# Side-chain replacements in a nanobody directed at a DUF4259 protein

The target was the DUF4259 domain-containing protein of *Pedococcus bigeumensis*.

Target sequence: MSTRPGTNGCLRRTRAGASRRLLAPSKEHRCHRLWRLEMGATGAGPFENDDALDFLDELEDSQHDVRRKRVESALDRVVRARGYIEAPTMSQAVAAAVVVAACDDFESVVRERNVPRWVDEEPIDVDEGLEELASQALHRALQSDDNELWELWAEGDGGERFTAKLTHYLDALGD

Starting nanobody, numbered sequentially along the chain: DVQLQASGGGSVQAGGSLRLSCVASQNIVSTAVMGWYRQVPGSQRERVALIVNDFIEYAGSVEGRFTISRDNAKNSIYLQMNNLKPEDSAVYYCRAYYYRRYWGQGTQVTVSS

Predicted structure:
Amino acid sequence: MSTRPGTNGCLRRTRAGASRRLLAPSKEHRCHRLWRLEMGATGAGPFENDDALDFLDELEDSQHDVRRKRVESALDRVVRARGYIEAPTMSQAVAAAVVVAACDDFESVVRERNVPRWVDEEPIDVDEGLEELASQALHRALQSDDNELWELWAEGDGGERFTAKLTHYLDALGD
Amino acid sequence: DVQLQASGGGSVQAGGSLRLSCVASQNIVSTAVMGWYRQVPGSQRERVALIVNDFIEYAGSVEGRFTISRDNAKNSIYLQMNNLKPEDSAVYYCRAYYYRRYWGQGTQVTVSS
Repeated sequence: MSTRPGTNGCLRRTRAGASRRLLAPSKEHRCHRLWRLEMGATGAGPFENDDALDFLDELEDSQHDVRRKRVESALDRVVRARGYIEAPTMSQAVAAAVVVAACDDFESVVRERNVPRWVDEEPIDVDEGLEELASQALHRALQSDDNELWELWAEGDGGERFTAKLTHYLDALGD
Repeated sequence: DVQLQASGGGSVQAGGSLRLSCVASQNIVSTAVMGWYRQVPGSQRERVALIVNDFIEYAGSVEGRFTISRDNAKNSIYLQMNNLKPEDSAVYYCRAYYYRRYWGQGTQVTVSS
């Protein structure tokens, strides 16, 4: 249920068990809430959206010796991007960066939902290069230019928690 | 290479105020993750305040007493510290993350009883 003023009119689709469609008055608030539901975002955490969960499933299904390369690829798509970055691409890069932080220090994610068990049991090796790449992806995710995920959070409720999460991991990766 | 110059520290009686300033050598303050950190000898450096885009966050121990602000035209951030307490005594550091991490030199803040 929406807790923001002026969020009336949007049909809600909850990823956790129900779907609602949408269309109605108050277009901006309706569209934002519908977008979050259709994207499968259940919260502002790095593993709390469908795009992140799809990426984590891909890692789970990968053999261990492939996981580092998949993580690097997701980060590179954001760090090396020269133009507009779509929300699914950014969401997966954020998830990848948090996987790096967790593999380096599992305590950084003890409060997160949906953390894959393999991250604790058989973490990938994290060197300074991978840490820096993950940090660069998180910094890019915080930039407003050419960043669909930022635009979507900036319009709605939860952007402050999203930003706080990213800065938490940015500190964890550098410290 | 970015340099950060922090200033404004000093000695003050409990209940007093100080204002810290940090100037970056390059035009990064509008896009960097900027923050103030402090360290008491023998302890880890702790984040006091952070600003990025329009988001501001404070450590619980200073919320309501400290205010971080940004002036993009002067490429600077500030920390207004009001109602200072002896436990606020520390070396204060400005930090920027702009594709990599940069630290300023510390400025000592000493609050006497």

All structures and binding outcomes described here were predicted computationally, and none was measured.

## Leu50 to Phe

Replacing the binder's Leu50 with Phe caused a large predicted loss in binding relative to the starting design, which remained the parent. This CDR2 leucine had rested against target Thr167, whereas the variant could not be placed reliably. The rigid ring may have fitted poorly against the target helix.

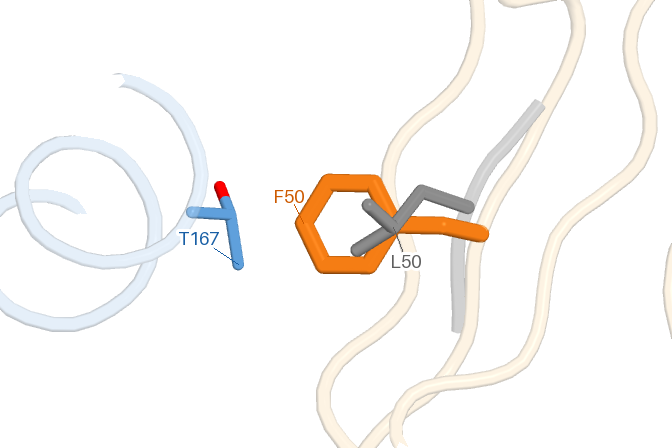
Leu50 to Phe beside target Thr167, with the old side chain in gray, the new one in orange and the target in blue. In every panel, a dashed line is a polar contact in that particular model; some don't hold up in repeat predictions, and the text doesn't count them.

## Val52 to Tyr

Predicted binding was also greatly reduced by changing Val52 to Tyr in CDR2. The valine had only grazed target Leu142, Thr163 and Thr167, yet with tyrosine no dependable complex emerged. Such light contact apparently did not mean there was room for a much larger side chain.

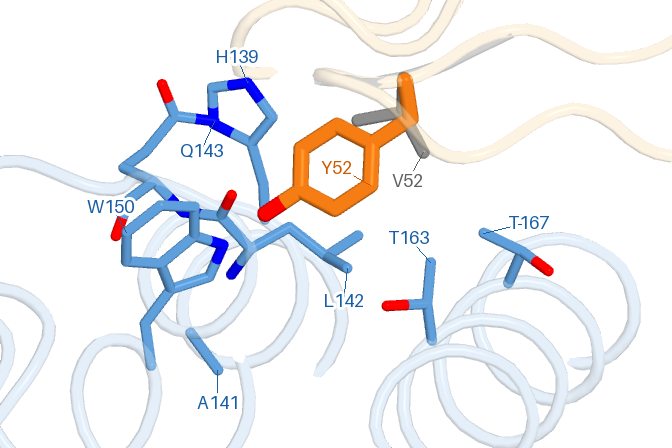
Val52 to Tyr, superposed on the parent's pose, near target Leu142, Trp150, Thr163 and Thr167.

## Tyr97 to Asn and Arg101 to Asn

Two CDR3 replacements, Tyr97 to Asn and Arg101 to Asn, together reduced predicted binding and were not kept. Tyr97 had packed against target Ser135, His139 and Leu170. Asn97 still touched Leu170, but met Ser135 through a hydrogen bond and His139 through its own backbone. Arg101 had hydrogen-bonded to the target's Leu170 backbone and lain against Gly174, which Asn101 scarcely reached. Although binder Arg95 took over that bond, the shorter side chains probably covered less surface. Their separate effects were unresolved.

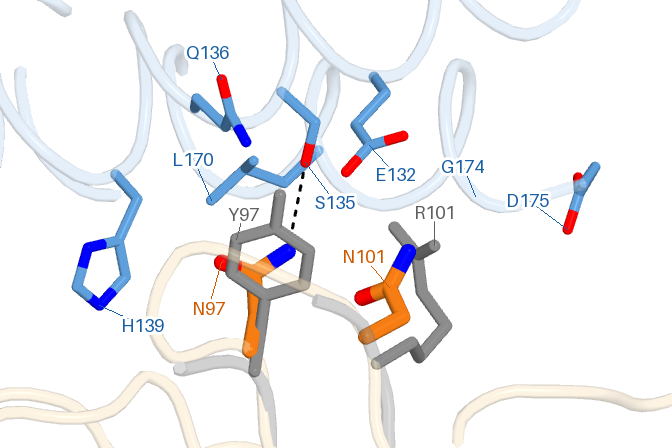
Tyr97 to Asn and Arg101 to Asn, with target Ser135, His139, Leu170 and Gly174.

## Leu50 to Tyr

A large predicted loss followed the replacement of Leu50 with Tyr, so the starting design was retained. As with phenylalanine, exchanging the leucine beside target Thr167 for an aromatic residue left no credible binding arrangement, and the added hydroxyl offered no rescue.

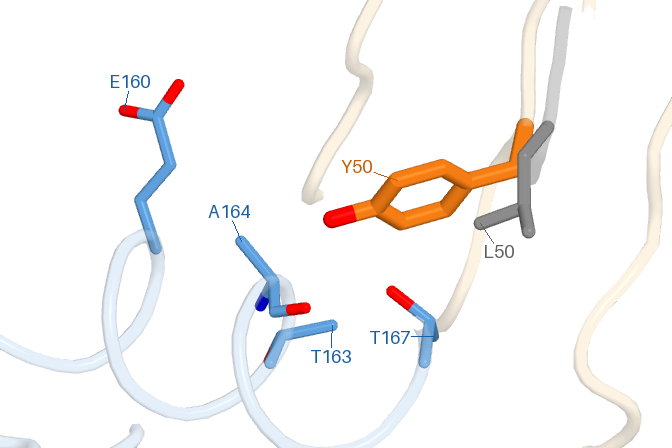
Leu50 to Tyr near target Glu160, Thr163, Ala164 and Thr167.

## Phe55 to Leu

Changing Phe55 to Leu in CDR2 produced a large predicted gain, and this variant became the parent. Phenylalanine had lain across target Glu160, Thr163 and Ala164. Leucine kept the contacts with Glu160 and Thr163, and the nanobody shifted.

Binder Thr31 traded its backbone hydrogen bond to target Gln143 for packing and a hydrogen bond with Asp145, while binder Val33 settled against target His139. The binder's Tyr37 and Arg95 lost their hydrogen bond and salt bridge, respectively, to target Asp171. Since leucine itself added no contact, the benefit plausibly came from a smaller side chain letting the whole interface reseat.

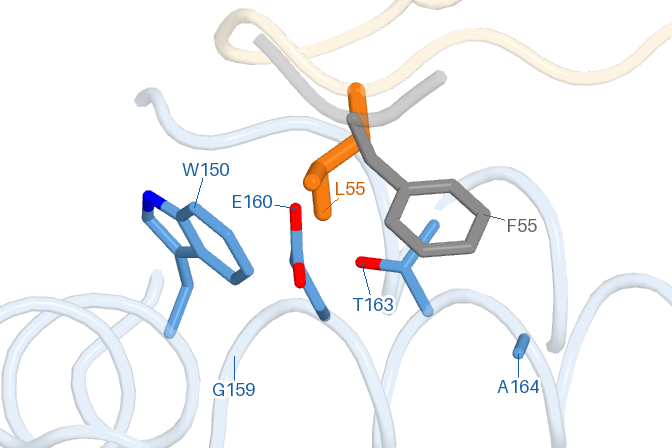
Phe55 to Leu beside target Glu160, Thr163 and Ala164.

## Thr31 to Lys and Arg101 to Phe

Combining Thr31 to Lys in CDR1 with Arg101 to Phe sharply reduced predicted binding, and the pair was discarded. Lys31 replaced threonine's hydrogen bond to target Asp145 with a salt bridge, and its backbone bonded to His139 and Gln143. Phe101 leaned on target Leu170 and Gly174, giving up arginine's salt bridges to Glu132 and Asp175 and its hydrogen bond to Ser135. The pose moved, drawing binder Val33 off target His139 and Leu142. The new contacts seemingly failed to compensate, though neither replacement could be blamed alone.

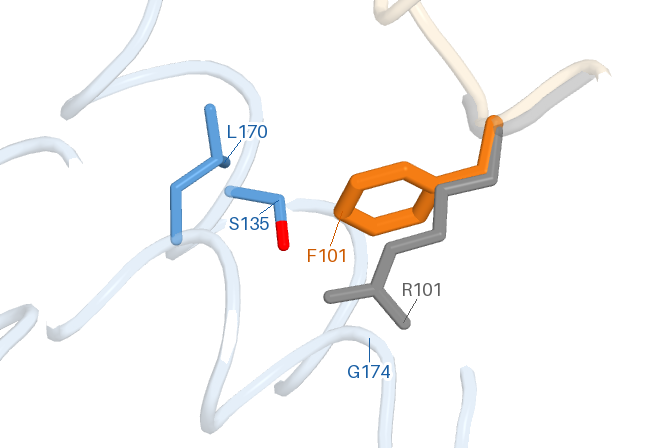
Arg101 to Phe, with the parent superposed on the new pose, near target Ser135, Leu170 and Gly174.

## Glu57 to Ile

Replacing Glu57 with Ile in CDR2 brought a large predicted loss and was not carried forward. The glutamate had packed against target Thr167, but the variant had no trustworthy pose to examine. A branched, nonpolar side chain may have been a poor substitute for a flexible, charged one, although the contacts did not establish why.

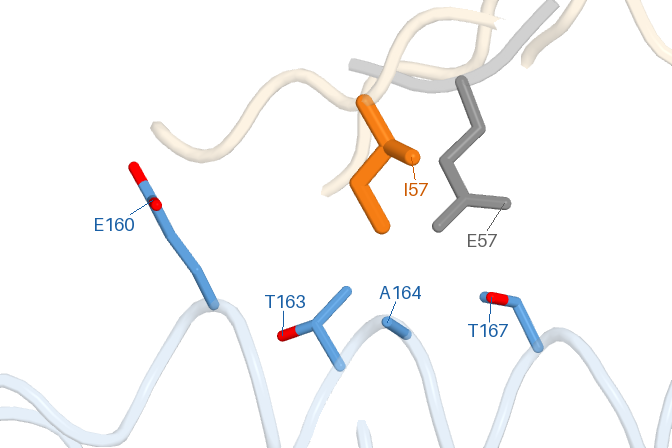
Glu57 to Ile near target Thr163, Ala164 and Thr167.

## Tyr99 to Glu

Predicted binding fell when Tyr99 in CDR3 was changed to Glu, and the parent stood. Tyrosine had packed against target Arg140 and Gln143 and hydrogen-bonded to Asp146. Glutamate preserved only the bond from its backbone to target Gln143 and brought a negative charge close to Asp146. Both repulsion and lost packing probably contributed.

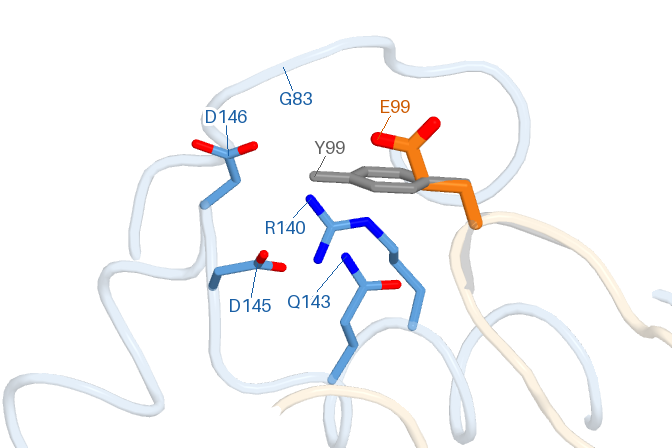
Tyr99 to Glu among target Arg140, Gln143, Asp145 and Asp146.

## Leu50 to Tyr in the Leu55 background

Applied to the Leu55 parent, Leu50 to Tyr again gave a large predicted loss and was dropped. This time a pose was available: tyrosine kept leucine's contact with target Thr167, reached Leu170 and hydrogen-bonded to His139. Elsewhere, binder Asn53 and Arg101 lost hydrogen bonds to target Ser144 and Ser135, respectively, and binder Arg95 no longer packed against target His139. The ring appeared to gain its contacts at the expense of the surrounding interface.

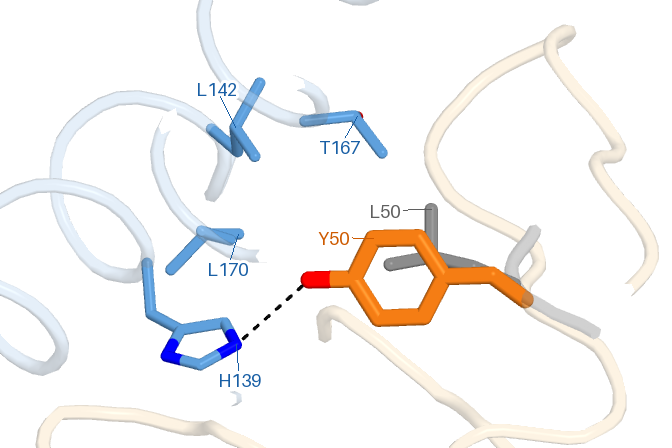
Leu50 to Tyr with target His139, Leu142, Thr167 and Leu170.

## Tyr99 to Arg

Changing Tyr99 to Arg reduced predicted binding, so tyrosine stayed. Arginine kept the backbone bond to target Gln143 and formed a salt bridge with Asp146, but lost the ring's packing and approached the positive Arg140. Binder Thr31 also lost its hydrogen bond to target Asp145. With opposite target charges flanking this site, either charged replacement met a like charge, which suggested why a neutral aromatic suited it better.

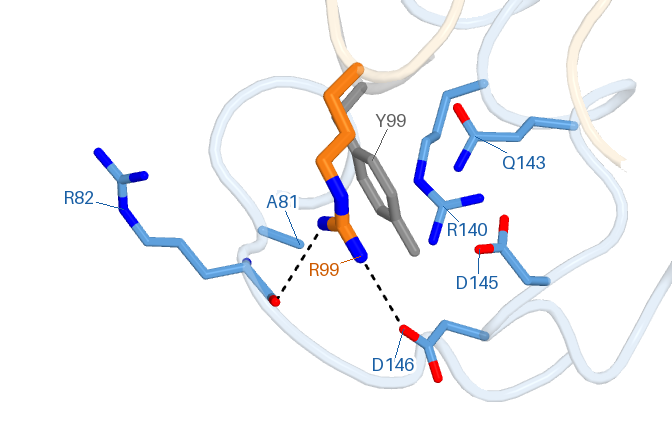
Tyr99 to Arg among target Arg140, Gln143, Asp145 and Asp146.

## Thr31 to Asn and Leu55 to Asn

The step pairing Thr31 to Asn with Leu55 to Asn improved predicted binding, and both entered the parent. Asn31 retained threonine's contacts with target Asp145 and added side-chain and backbone hydrogen bonds with Ser144. Asn55 packed against target Glu160 and Thr163 as leucine had, while also hydrogen-bonding to the Glu160 backbone and to Thr163.

Binder Glu57 and Tyr98 gained packing against target Ala164 and Asp145, respectively, whereas binder Leu50 eased away from target Thr167. The compact amides seemed to add polar bonds without sacrificing their own packing, but the gain could not be assigned to either one.

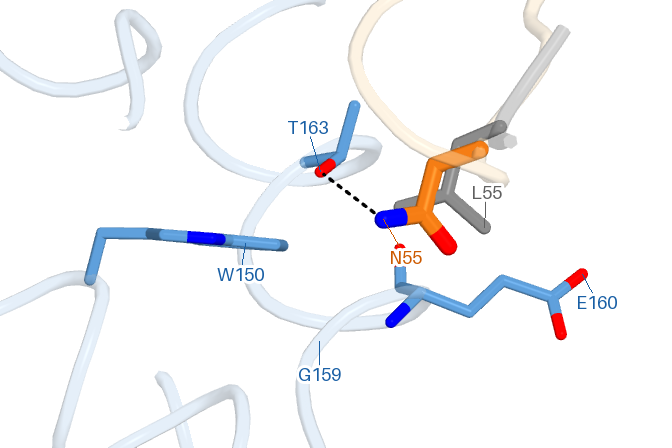
Leu55 to Asn near target Trp150, Gly159, Glu160 and Thr163.

## Arg101 to Gln

Replacing Arg101 with Gln yielded a predicted gain and was carried forward. Arginine's salt bridges to target Glu132 and Asp175 and its bond to Ser135 gave way to a hydrogen bond with Glu132. Framework Tyr37 gained packing against target Asp175, while binder Asn55 and Tyr99 lost hydrogen bonds to target Thr163 and Gln143, respectively. These contacts did not readily explain the improvement, but it showed that the salt bridges here were dispensable in the model.

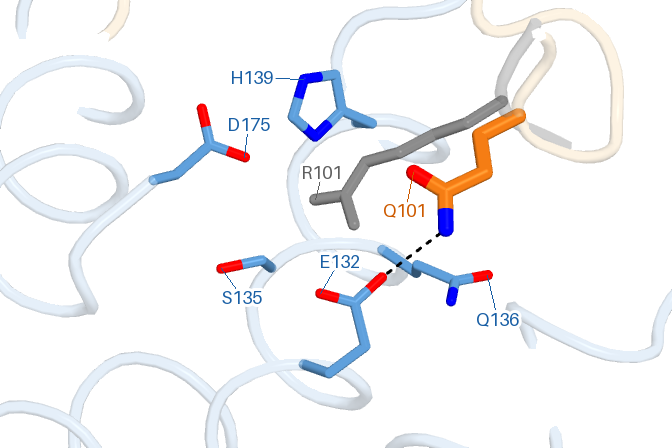
Arg101 to Gln with target Glu132, Ser135 and Asp175.

## Asn31 to Lys and Gln101 to Phe

Predicted binding dropped steeply with Asn31 to Lys and Gln101 to Phe, and neither was retained. The parent's hydrogen bonds to target Asp145 and Glu132 disappeared, the nanobody adopted a different pose, and neither new residue held a lasting contact. Removing both polar anchors may have released the earlier arrangement, although the two replacements again went untested separately.

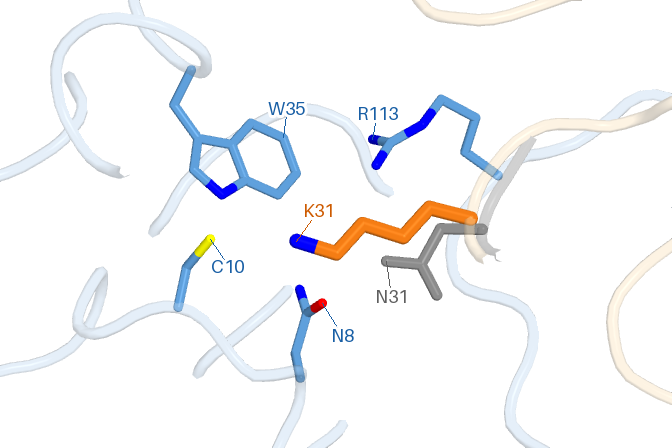
Asn31 to Lys, with the parent superposed on the new pose, near target Asn8, Cys10, Trp35 and Arg113.

## Arg100 to Lys

Changing Arg100 to Lys in CDR3 left predicted binding essentially unchanged, and the parent was kept. Neither side chain engaged the target consistently, so an exchange that preserved the charge presumably had little to disturb.

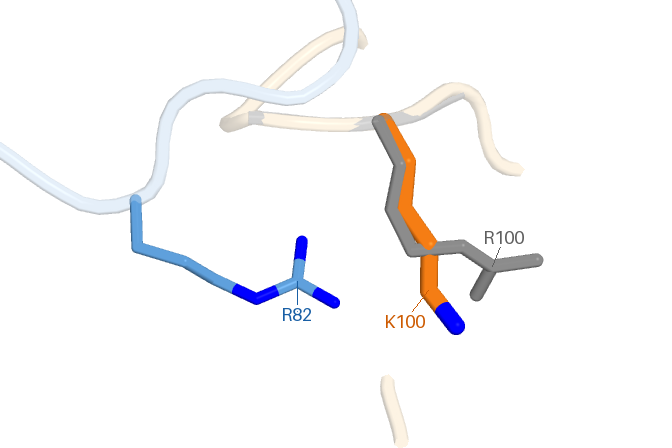
Arg100 to Lys, shown with target Arg82.

## Leu50 to Ile and Asn53 to Pro

Together, Leu50 to Ile and Asn53 to Pro in CDR2 caused a large predicted loss. Leu50 had only brushed target Thr163, Thr167 and Leu170, while Asn53 had hydrogen-bonded to target Ser144 and rested on Trp150. The variant found no convincing placement. Proline lacks asparagine's side-chain amide and may have distorted the loop, but isoleucine's altered branching could also have mattered.

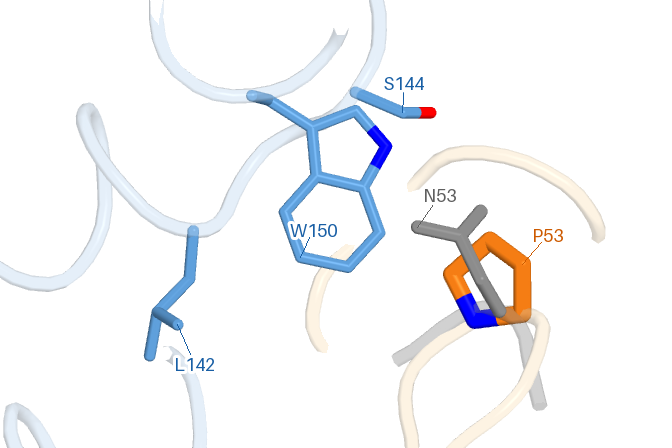
Asn53 to Pro, superposed on the parent's pose, near target Leu142, Ser144 and Trp150.

## The resulting design and the target's preferences

The best design carried Thr31 to Asn, Phe55 to Asn (by way of Leu) and Arg101 to Gln. Its interface was confidently modelled, and its predicted binding was greatly improved over the start.

Final sequence: DVQLQASGGGSVQAGGSLRLSCVASQNIVSNAVMGWYRQVPGSQRERVALIVNDNIEYAGSVEGRFTISRDNAKNSIYLQMNNLKPEDSAVYYCRAYYYRQYWGQGTQVTVSS

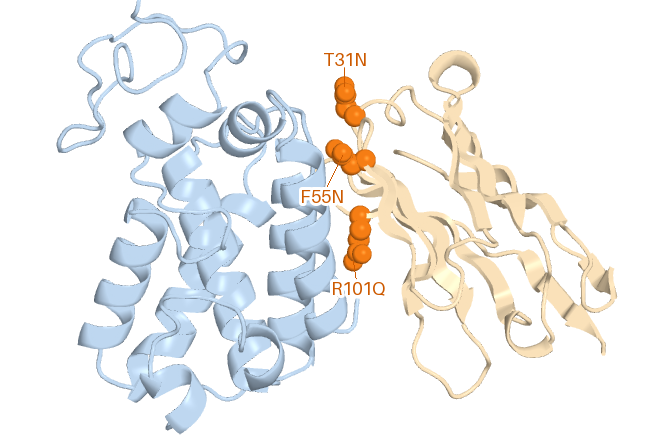
The whole final complex, with the target in pale blue, the binder in pale orange and side chains that differ from the start as orange spheres.

The predictions favored neutral packing residues along the target stretch from Gln136 to Asp146, supplied by binder Val33, Tyr97, Tyr98 and Tyr99. Around these they favored amides: Asn31 at target Asp145, Asn53 at Ser144 and Trp150, Asn55 at Glu160 and Thr163, and Gln101 at Glu132. Binder Arg47, Arg95 and Tyr37 met the acidic patch formed by target Asp171 and Asp175, though no replacement tested them.

Facing the target helix around Thr167, the predictions favored keeping binder Leu50, Val52 and Glu57, and avoiding aromatic rings at positions 50, 52 and 55. They also disfavored either charge at binder position 99 and, as pairs only, Lys31 with Phe101, Asn97 with Asn101, and Ile50 with Pro53.